Recognition of a putative pre-16S rRNA nuclease by a helical minibinder

The target was a putative pre-16S rRNA nuclease from Rhodothermales, possibly one domain of a larger protein. Its site joined a loop and short strand to a neighboring helical surface, mixing hydrophobic and charged side chains.

Target sequence: MHSGRPRIVSVDYGERRVGLSIADPLRMFAQPLDTCSPEAAIEKLVAIHQSETIEVIVIGWPLEEEGSEGCATRHVNEYIRRLLSHMPDVNVVRWDERYTSEEAKVMLRGRSYRGKRGMVDQVAAGIILQEYLDAVSETTSPD

Starting binder, 79 residues: QRIKEALKQAKKLLKIISRQINGDDKEVYELFEAFYDEVEEIAEELEKGEEDDEERMKKLKKKYRKMLQLLAIIIKRRR

Predicted structure:
Amino acid sequence: MHSGRPRIVSVDYGERRVGLSIADPLRMFAQPLDTCSPEAAIEKLVAIHQSETIEVIVIGWPLEEEGSEGCATRHVNEYIRRLLSHMPDVNVVRWDERYTSEEAKVMLRGRSYRGKRGMVDQVAAGIILQEYLDAVSETTSPD
Amino acid sequence: QRIKEALKQAKKLLKIISRQINGDDKEVYELFEAFYDEVEEIAEELEKGEEDDEERMKKLKKKYRKMLQLLAIIIKRRR
Repeated sequence: MHSGRPRIVSVDYGERRVGLSIADPLRMFAQPLDTCSPEAAIEKLVAIHQSETIEVIVIGWPLEEEGSEGCATRHVNEYIRRLLSHMPDVNVVRWDERYTSEEAKVMLRGRSYRGKRGMVDQVAAGIILQEYLDAVSETTSPD
Repeated sequence: QRIKEALKQAKKLLKIISRQINGDDKEVYELFEAFYDEVEEIAEELEKGEEDDEERMKKLKKKYRKMLQLLAIIIKRRR
């Protein structure tokens, strides 16, 4: 209901911890937001959606090294269904790491070591979101 | 406007990184200082009325991305 531009958020999903990041209202920069349980992340995203409206949730898409889907992508799909059950009007974008810069790919691969620090997950979500924002701004006039 | 919002976001990230760094990580500290100095320089130039510098905005966005990556490195090293 507020006059602000709808927000874009990102999710770095894990079974025990979810990293969240949010774009500034002008959609230029990703800010690490929080790391919490999958359930708490849904509650936080619902609260943001109610207060500022979320237009897009960008979620990391953890393909296998050869590019195929597997156990991790199935878990992400199930989490997406949970997100949409609470926020059916939000657009969920699966962010394929193949569209991510080589530098960011190196950073995101590191988090596969069980993600011991809470801050790591929200920063990973921030890297994902920043790559998305940059990609979208560059394609507004593709010709 | 856009450059002012960009400076605001860069300063927020600098604050987050400053809480995570320590003096023992020389290369990290040098990268942090370089980003800090660039943000201050842009803020000074904006105050002088030198605005609408798309080149400065592009530089700031590139540095911001690198600082996010730096933050990820800092956090991993502290496990």

Every structure and outcome here was computed, and no affinity was measured. Each step changed the incumbent, the best design so far, and was compared with it. Initially, the binder's first helix met the target's Asp24 to Gln31 stretch, while its third ran from that loop across the target's Gln130, Met107 and Val123.

The first step, Gln9→Asn with Arg78→Leu, was predicted to bind worse, and no reliable complex emerged. Gln9, in the first helix, had lain against the target's Asp24 and Phe29 and hydrogen-bonded to Gln31. The shorter asparagine may have fallen short of them. Arg78, in the binder's tail, had no lasting contact to lose.

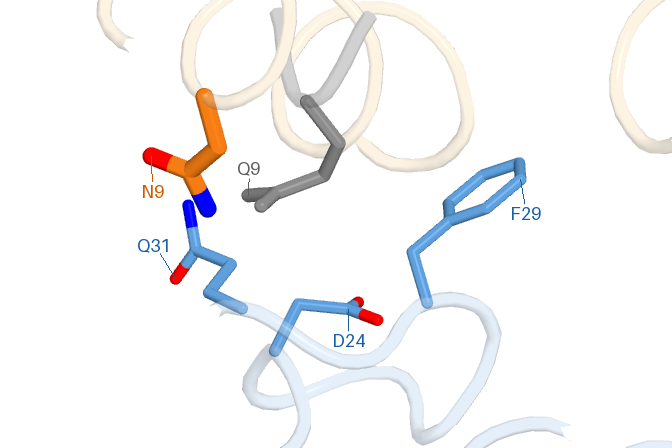
Gln9→Asn overlaid on the earlier pose near Asp24, Phe29 and Gln31, with the old side chain gray, the new orange and target residues blue. These views use one predicted model apiece and draw its polar contacts as dashes; some don't hold up in repeat predictions, and the text doesn't count them.

Met57→Leu and Tyr64→Thr, both in the third helix, were also predicted to bind worse, with placement uncertain. Met57 had touched the target's Met28. Tyr64 had covered the target's Phe29, Ala30 and Gln130 and hydrogen-bonded to the Ala30 backbone, a combination probably beyond threonine's reach.

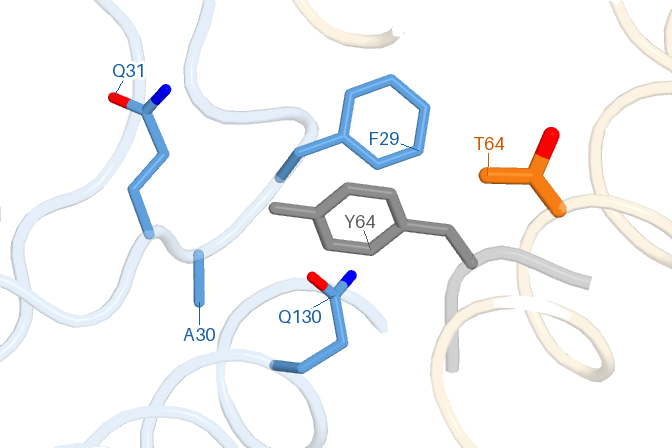
Tyr64→Thr overlaid on the earlier pose near Phe29, Ala30, Gln31 and Gln130.

With Ile3→Leu and Lys61→Gln, the binder was predicted to bind far better and became the incumbent. Position 3 made no steady contact before or after. In the third helix, Lys61 had rested on the target's Phe29, whereas Gln61 hydrogen-bonded to the Met28 backbone and touched Met28 and Asp134. The binder shifted, bringing its Ala10 and Leu13 onto Phe29 and ending Glu5's close approach to the target's like-charged Asp24. The neutral amide may have favored this seating, though it was not tested alone.

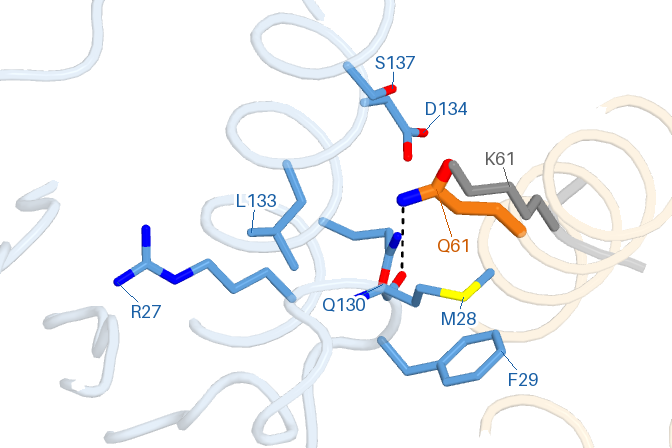
Lys61→Gln beside the target's Met28, Phe29 and Asp134.

Ile16→Val with Leu68→Lys was predicted to bind far worse and gave no dependable pose. Ile16, in the first helix, had contacted the target's Gln31. Leu68, in the third, only grazed a largely nonpolar patch including the target's Pro32, Val123, Gly126 and Ile127, where a lysine charge could be costly to bury.

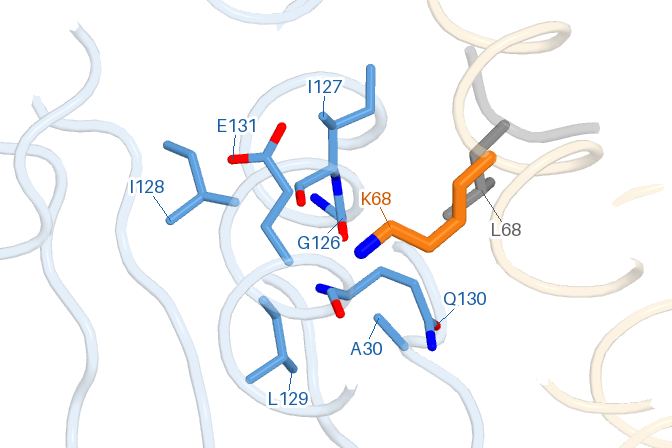
Leu68→Lys overlaid on the earlier pose near Gly126, Ile127 and Gln130.

The tail changes Arg78→Gln and Arg79→Gln were predicted to bind about as well, so the incumbent stayed. A backbone hydrogen bond from position 78 to the target's Arg114 disappeared, and position 79 now only brushed that loop. Neither arginine appeared essential.

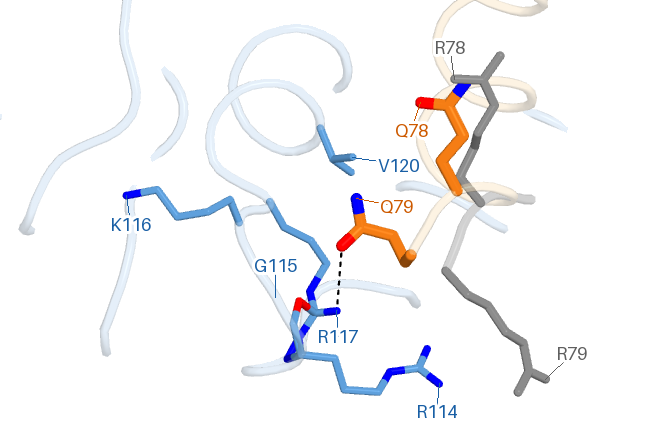
Arg78→Gln and Arg79→Gln near the target's Arg114 to Arg117.

Pairing Gln20→His with Arg78→Asn gave a design predicted to bind far worse, without a trustworthy placement. Gln20, late in the first helix, had hydrogen-bonded to the target's Pro32 backbone. Since Arg78 had proved replaceable, a poor fit of the rigid histidine ring was the likelier cause.

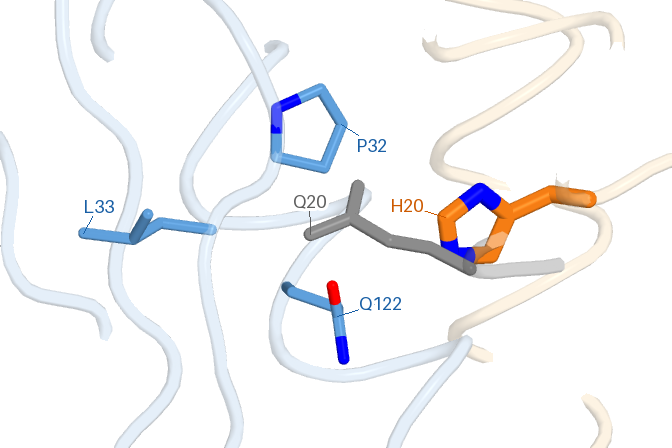
Gln20→His overlaid on the earlier pose near Pro32, Leu33 and Gln122.

Leu68→Ile with Arg78→Met was likewise predicted to bind far worse, again with no reliable pose. Isoleucine keeps leucine's size and hydrophobicity but branches next to the backbone, which may have crowded the approach to the target's helix around Gly126. The tail change remained a possible contributor.

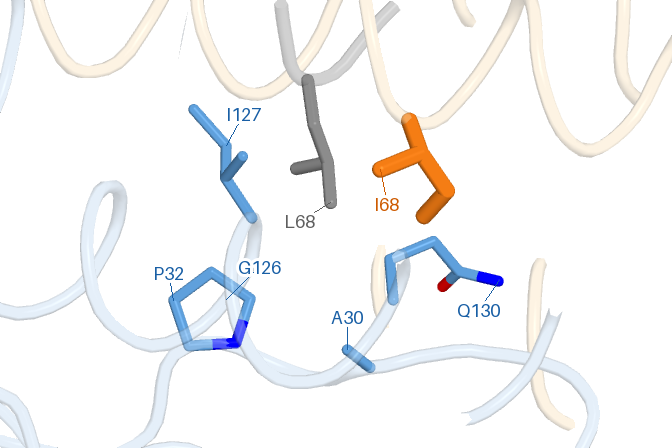
Leu68→Ile overlaid on the earlier pose near Pro32, Gly126 and Ile127.

The step combining Ala72→Leu and Ile73→Lys was predicted to bind better, and both changes were carried forward. At this end of the third helix, Ala72 had reached only the target's Met107, while Leu72 also met Val120, Val123 and Ile127. Lys73 lay against Met107, where isoleucine had made no steady contact. Fuller coverage of this hydrophobic surface plausibly explained the gain.

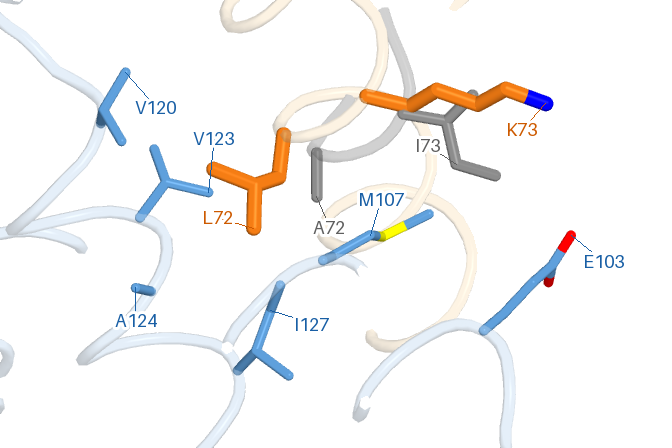
Ala72→Leu and Ile73→Lys with the target's Met107, Val120, Val123 and Ile127.

Leu72→Met with Ile75→Glu was predicted to bind about equally well and was not kept. Met72 retained leucine's partners and added the target's Tyr113 and Ala124. Glu75 gave up isoleucine's contact with the target's Val123, stayed against Met119 and Val120, and hydrogen-bonded to the Met119 backbone. Losses elsewhere, including the salt bridge from the binder's Lys62 to Glu138, may have offset the gains.

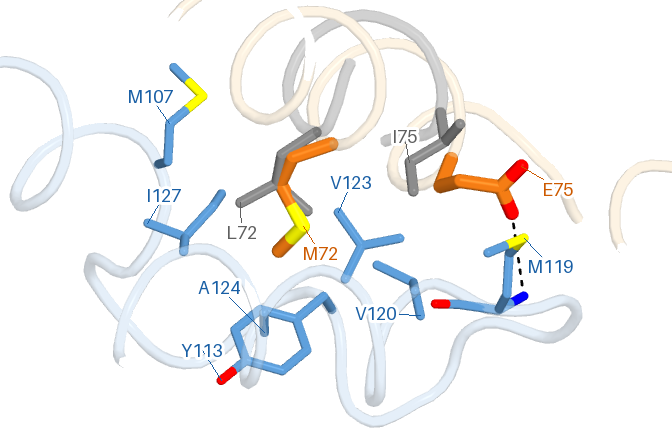
Leu72→Met and Ile75→Glu near the target's Met107, Tyr113, Met119 and Val120.

Predicted binding was also essentially unchanged by Ile21→Val and Lys76→Ser, and the incumbent stood. Valine still reached the target's Met119 from the end of the first helix. Serine, near the end of the third, lost lysine's hydrogen bond to the target's Met107 backbone and only skimmed Arg111 and Val120, suggesting that this bond mattered little.

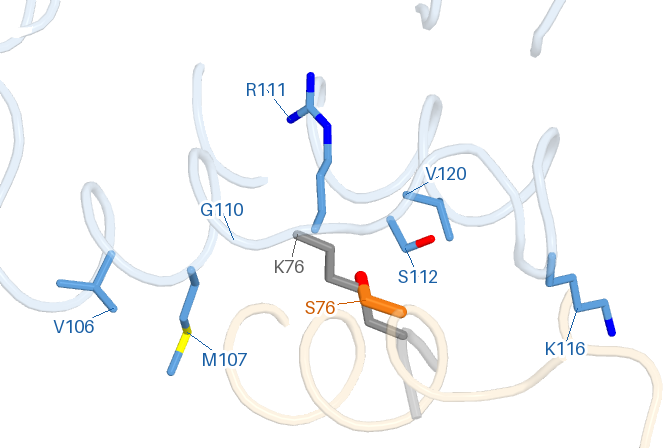
Lys76→Ser near the target's Met107, Gly110, Arg111 and Val120.

A variant bearing Lys58→Asp and Leu68→Tyr was predicted to bind far worse and could not be placed reliably. Leu68 sat against the target's Gly126, perhaps leaving too little room for a ring. Lys58, earlier in the third helix, had been at the fringe of the target's Ser137 and Glu138, where aspartate could add repulsion.

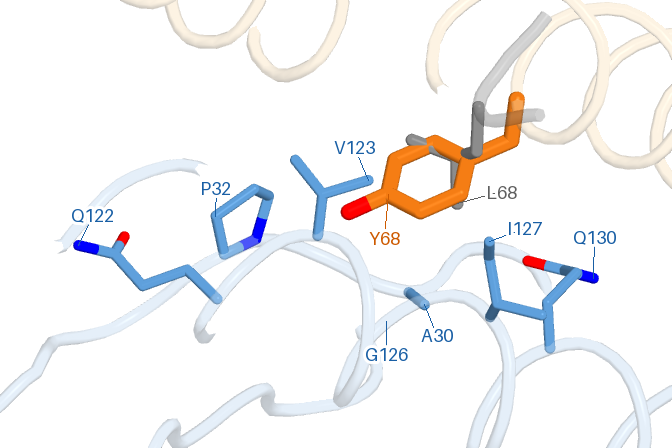
Leu68→Tyr among the target's Pro32, Val123, Gly126 and Ile127.

Gln9→Val with Leu68→Ile was predicted to bind far worse too, leaving the pose uncertain. Valine might have lost Gln9's contact with the target's Phe29. Still, a second setback with isoleucine, beside a different companion change, strengthened the suspicion that position 68 was sensitive to shape.

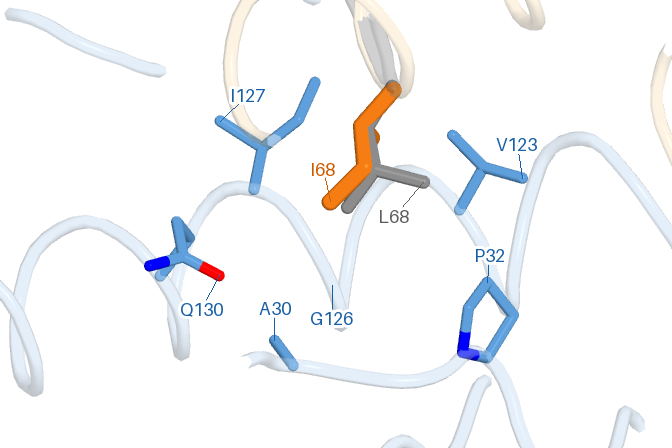
Leu68→Ile near the target's Val123, Gly126, Ile127 and Gln130.

After Gln20→Leu and Gln61→His, the binder was predicted to bind worse. Leu20 lost glutamine's hydrogen bond to the target's Pro32 backbone and its contact with Met119. His61 touched the target's Phe29 and hydrogen-bonded to Asp134, replacing bonds to the Met28 backbone and Ser137. The binder's Ala10 and Leu13 left Phe29, and Glu5 again approached Asp24, apparently undoing the earlier reseating.

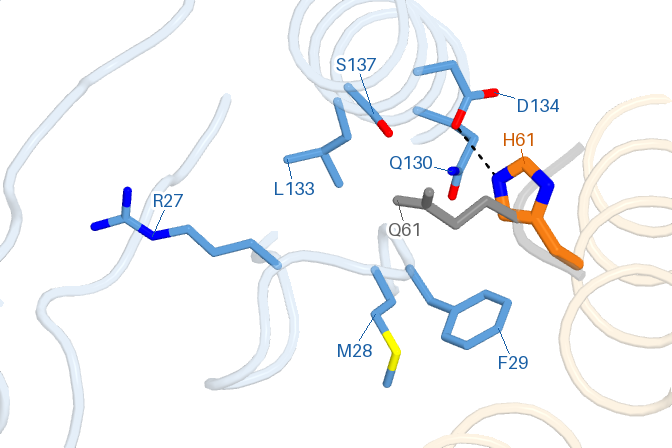
Gln61→His near the target's Met28, Phe29, Asp134 and Ser137.

Gln61→Ser with Arg65→Gln was predicted to bind far worse. Ser61 hydrogen-bonded to the target's Gln130 and Asp134 but no longer reached Met28. One helical turn along, Gln65 kept arginine's contact with the target's Gln130 while losing Glu131 and the salt bridge to Asp134. The new hydrogen bonds seemed a poor exchange for the loop attachment and the charge pair.

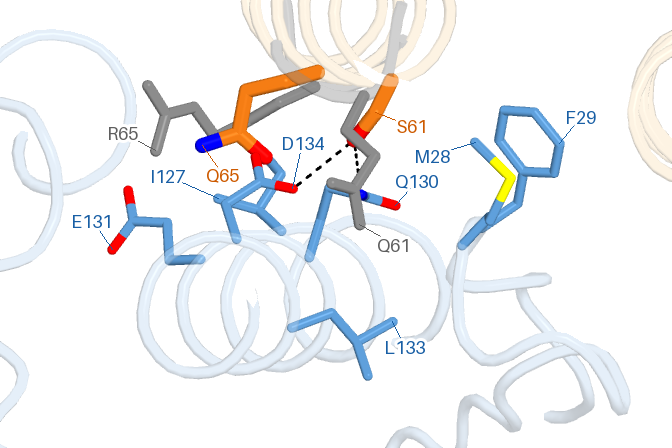
Gln61→Ser and Arg65→Gln near the target's Met28, Gln130, Glu131 and Asp134.

The combination of Ile16→Tyr and Arg77→Asp was predicted to bind much like the incumbent and was set aside. Tyrosine met the target's Gln31 as isoleucine had, suggesting room for a larger group there. Position 77, at the end of the third helix, made no steady contact with either charge.

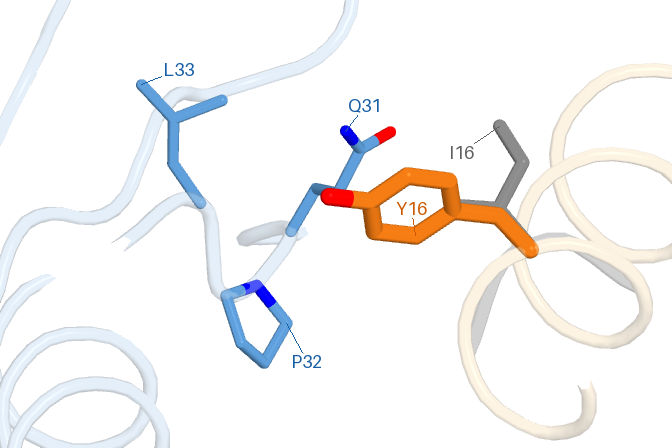
Ile16→Tyr beside the target's Gln31, Pro32 and Leu33.

Gln61→Val and Leu72→Thr yielded a design predicted to bind far worse, with no convincing complex. Valine's side chain cannot reproduce glutamine's hydrogen bonds, and the small, polar threonine would cover less of the target's Met107, Val120, Val123 and Ile127. Either loss could have been responsible.

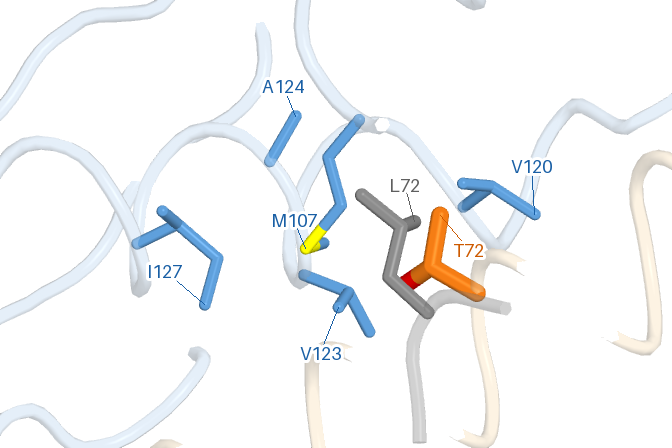
Leu72→Thr with the target's Met107, Val120, Val123 and Ile127.

Ile17→Glu with Leu68→Trp was also predicted to bind far worse and lacked a reliable pose. The first change put a charge where the first helix had made nonpolar contact with the target's Pro32. The second brought a bulky indole to the apparently close fit against the target's Gly126.

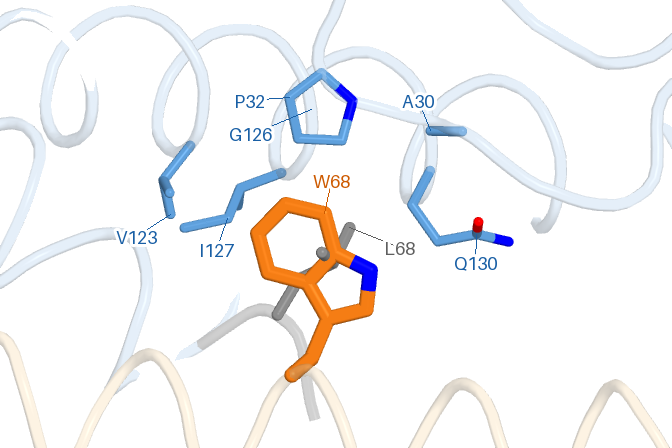
Leu68→Trp near the target's Pro32, Gly126 and Ile127.

With Gln9→Tyr and Gln69→Ile, the binder was predicted to bind better and replaced the incumbent. Gln9 had touched only the target's Phe29, while tyrosine also spread across Asp24, Pro25 and Leu26. In the third helix, Ile69 kept glutamine's contacts with the target's Met107 and Ile127 and added Glu103 and Ala104. Broader packing at both ends of the site probably outweighed the loss of Gln20's hydrogen bond to Pro32, though the two contributions could not be separated.

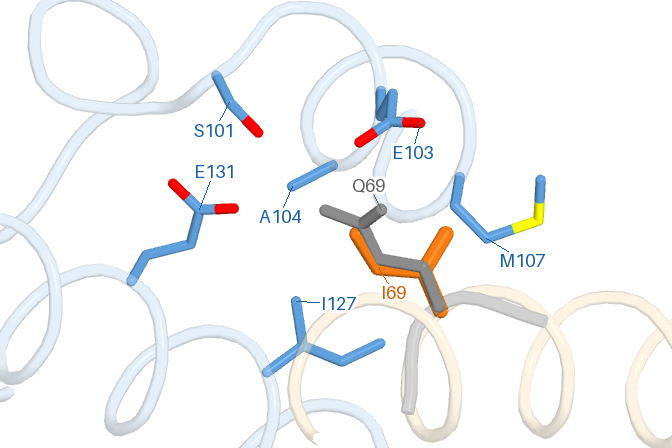
Gln69→Ile with the target's Glu103, Ala104, Met107 and Ile127.

That design was the best overall, predicted to bind far better than the start and with a confidently modelled interface. It carried Ile3→Leu, Gln9→Tyr, Lys61→Gln, Gln69→Ile, Ala72→Leu and Ile73→Lys.

Final sequence: QRLKEALKYAKKLLKIISRQINGDDKEVYELFEAFYDEVEEIAEELEKGEEDDEERMKKLQKKYRKMLILLLKIIKRRR

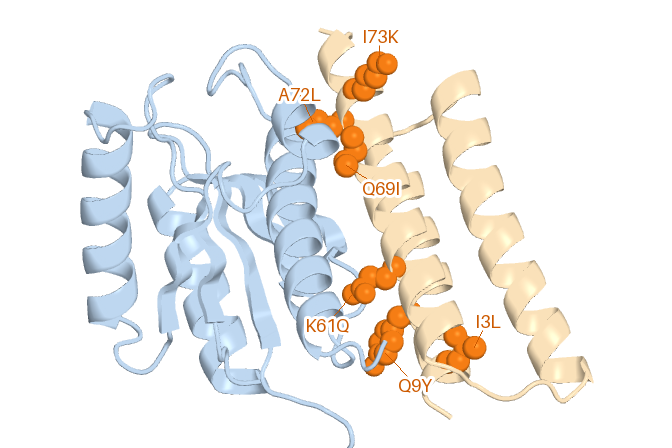
The final complex, with the target pale blue, the binder pale orange and side chains differing from the start as orange spheres.

The predictions favored a binder that held both the target's loop and its hydrophobic helical surface. At the loop, they favored aromatic rings at binder positions 9 and 64, Ala10 and Leu13 against the target's Phe29, and a glutamine at 61 able to hydrogen-bond to the Met28 backbone. On the helices, they favored isoleucine at 69 and leucine or methionine at 72, covering the target's Met107 and Ile127, with Arg65 paired to the acidic Glu131 and Asp134. Binder positions 21 and 76 to 79 tolerated at least some substitutions.

Because every change came paired, the cautions were inferences. The most consistent was to keep leucine at 68, opposite the target's Gly126, since every variant with a charged, aromatic or β-branched residue there was predicted to bind far worse. The predictions also weighed against replacing Gln20 or Gln61, shortening the side chains at 9, 64 or 72, and placing a charge against the target's Pro32.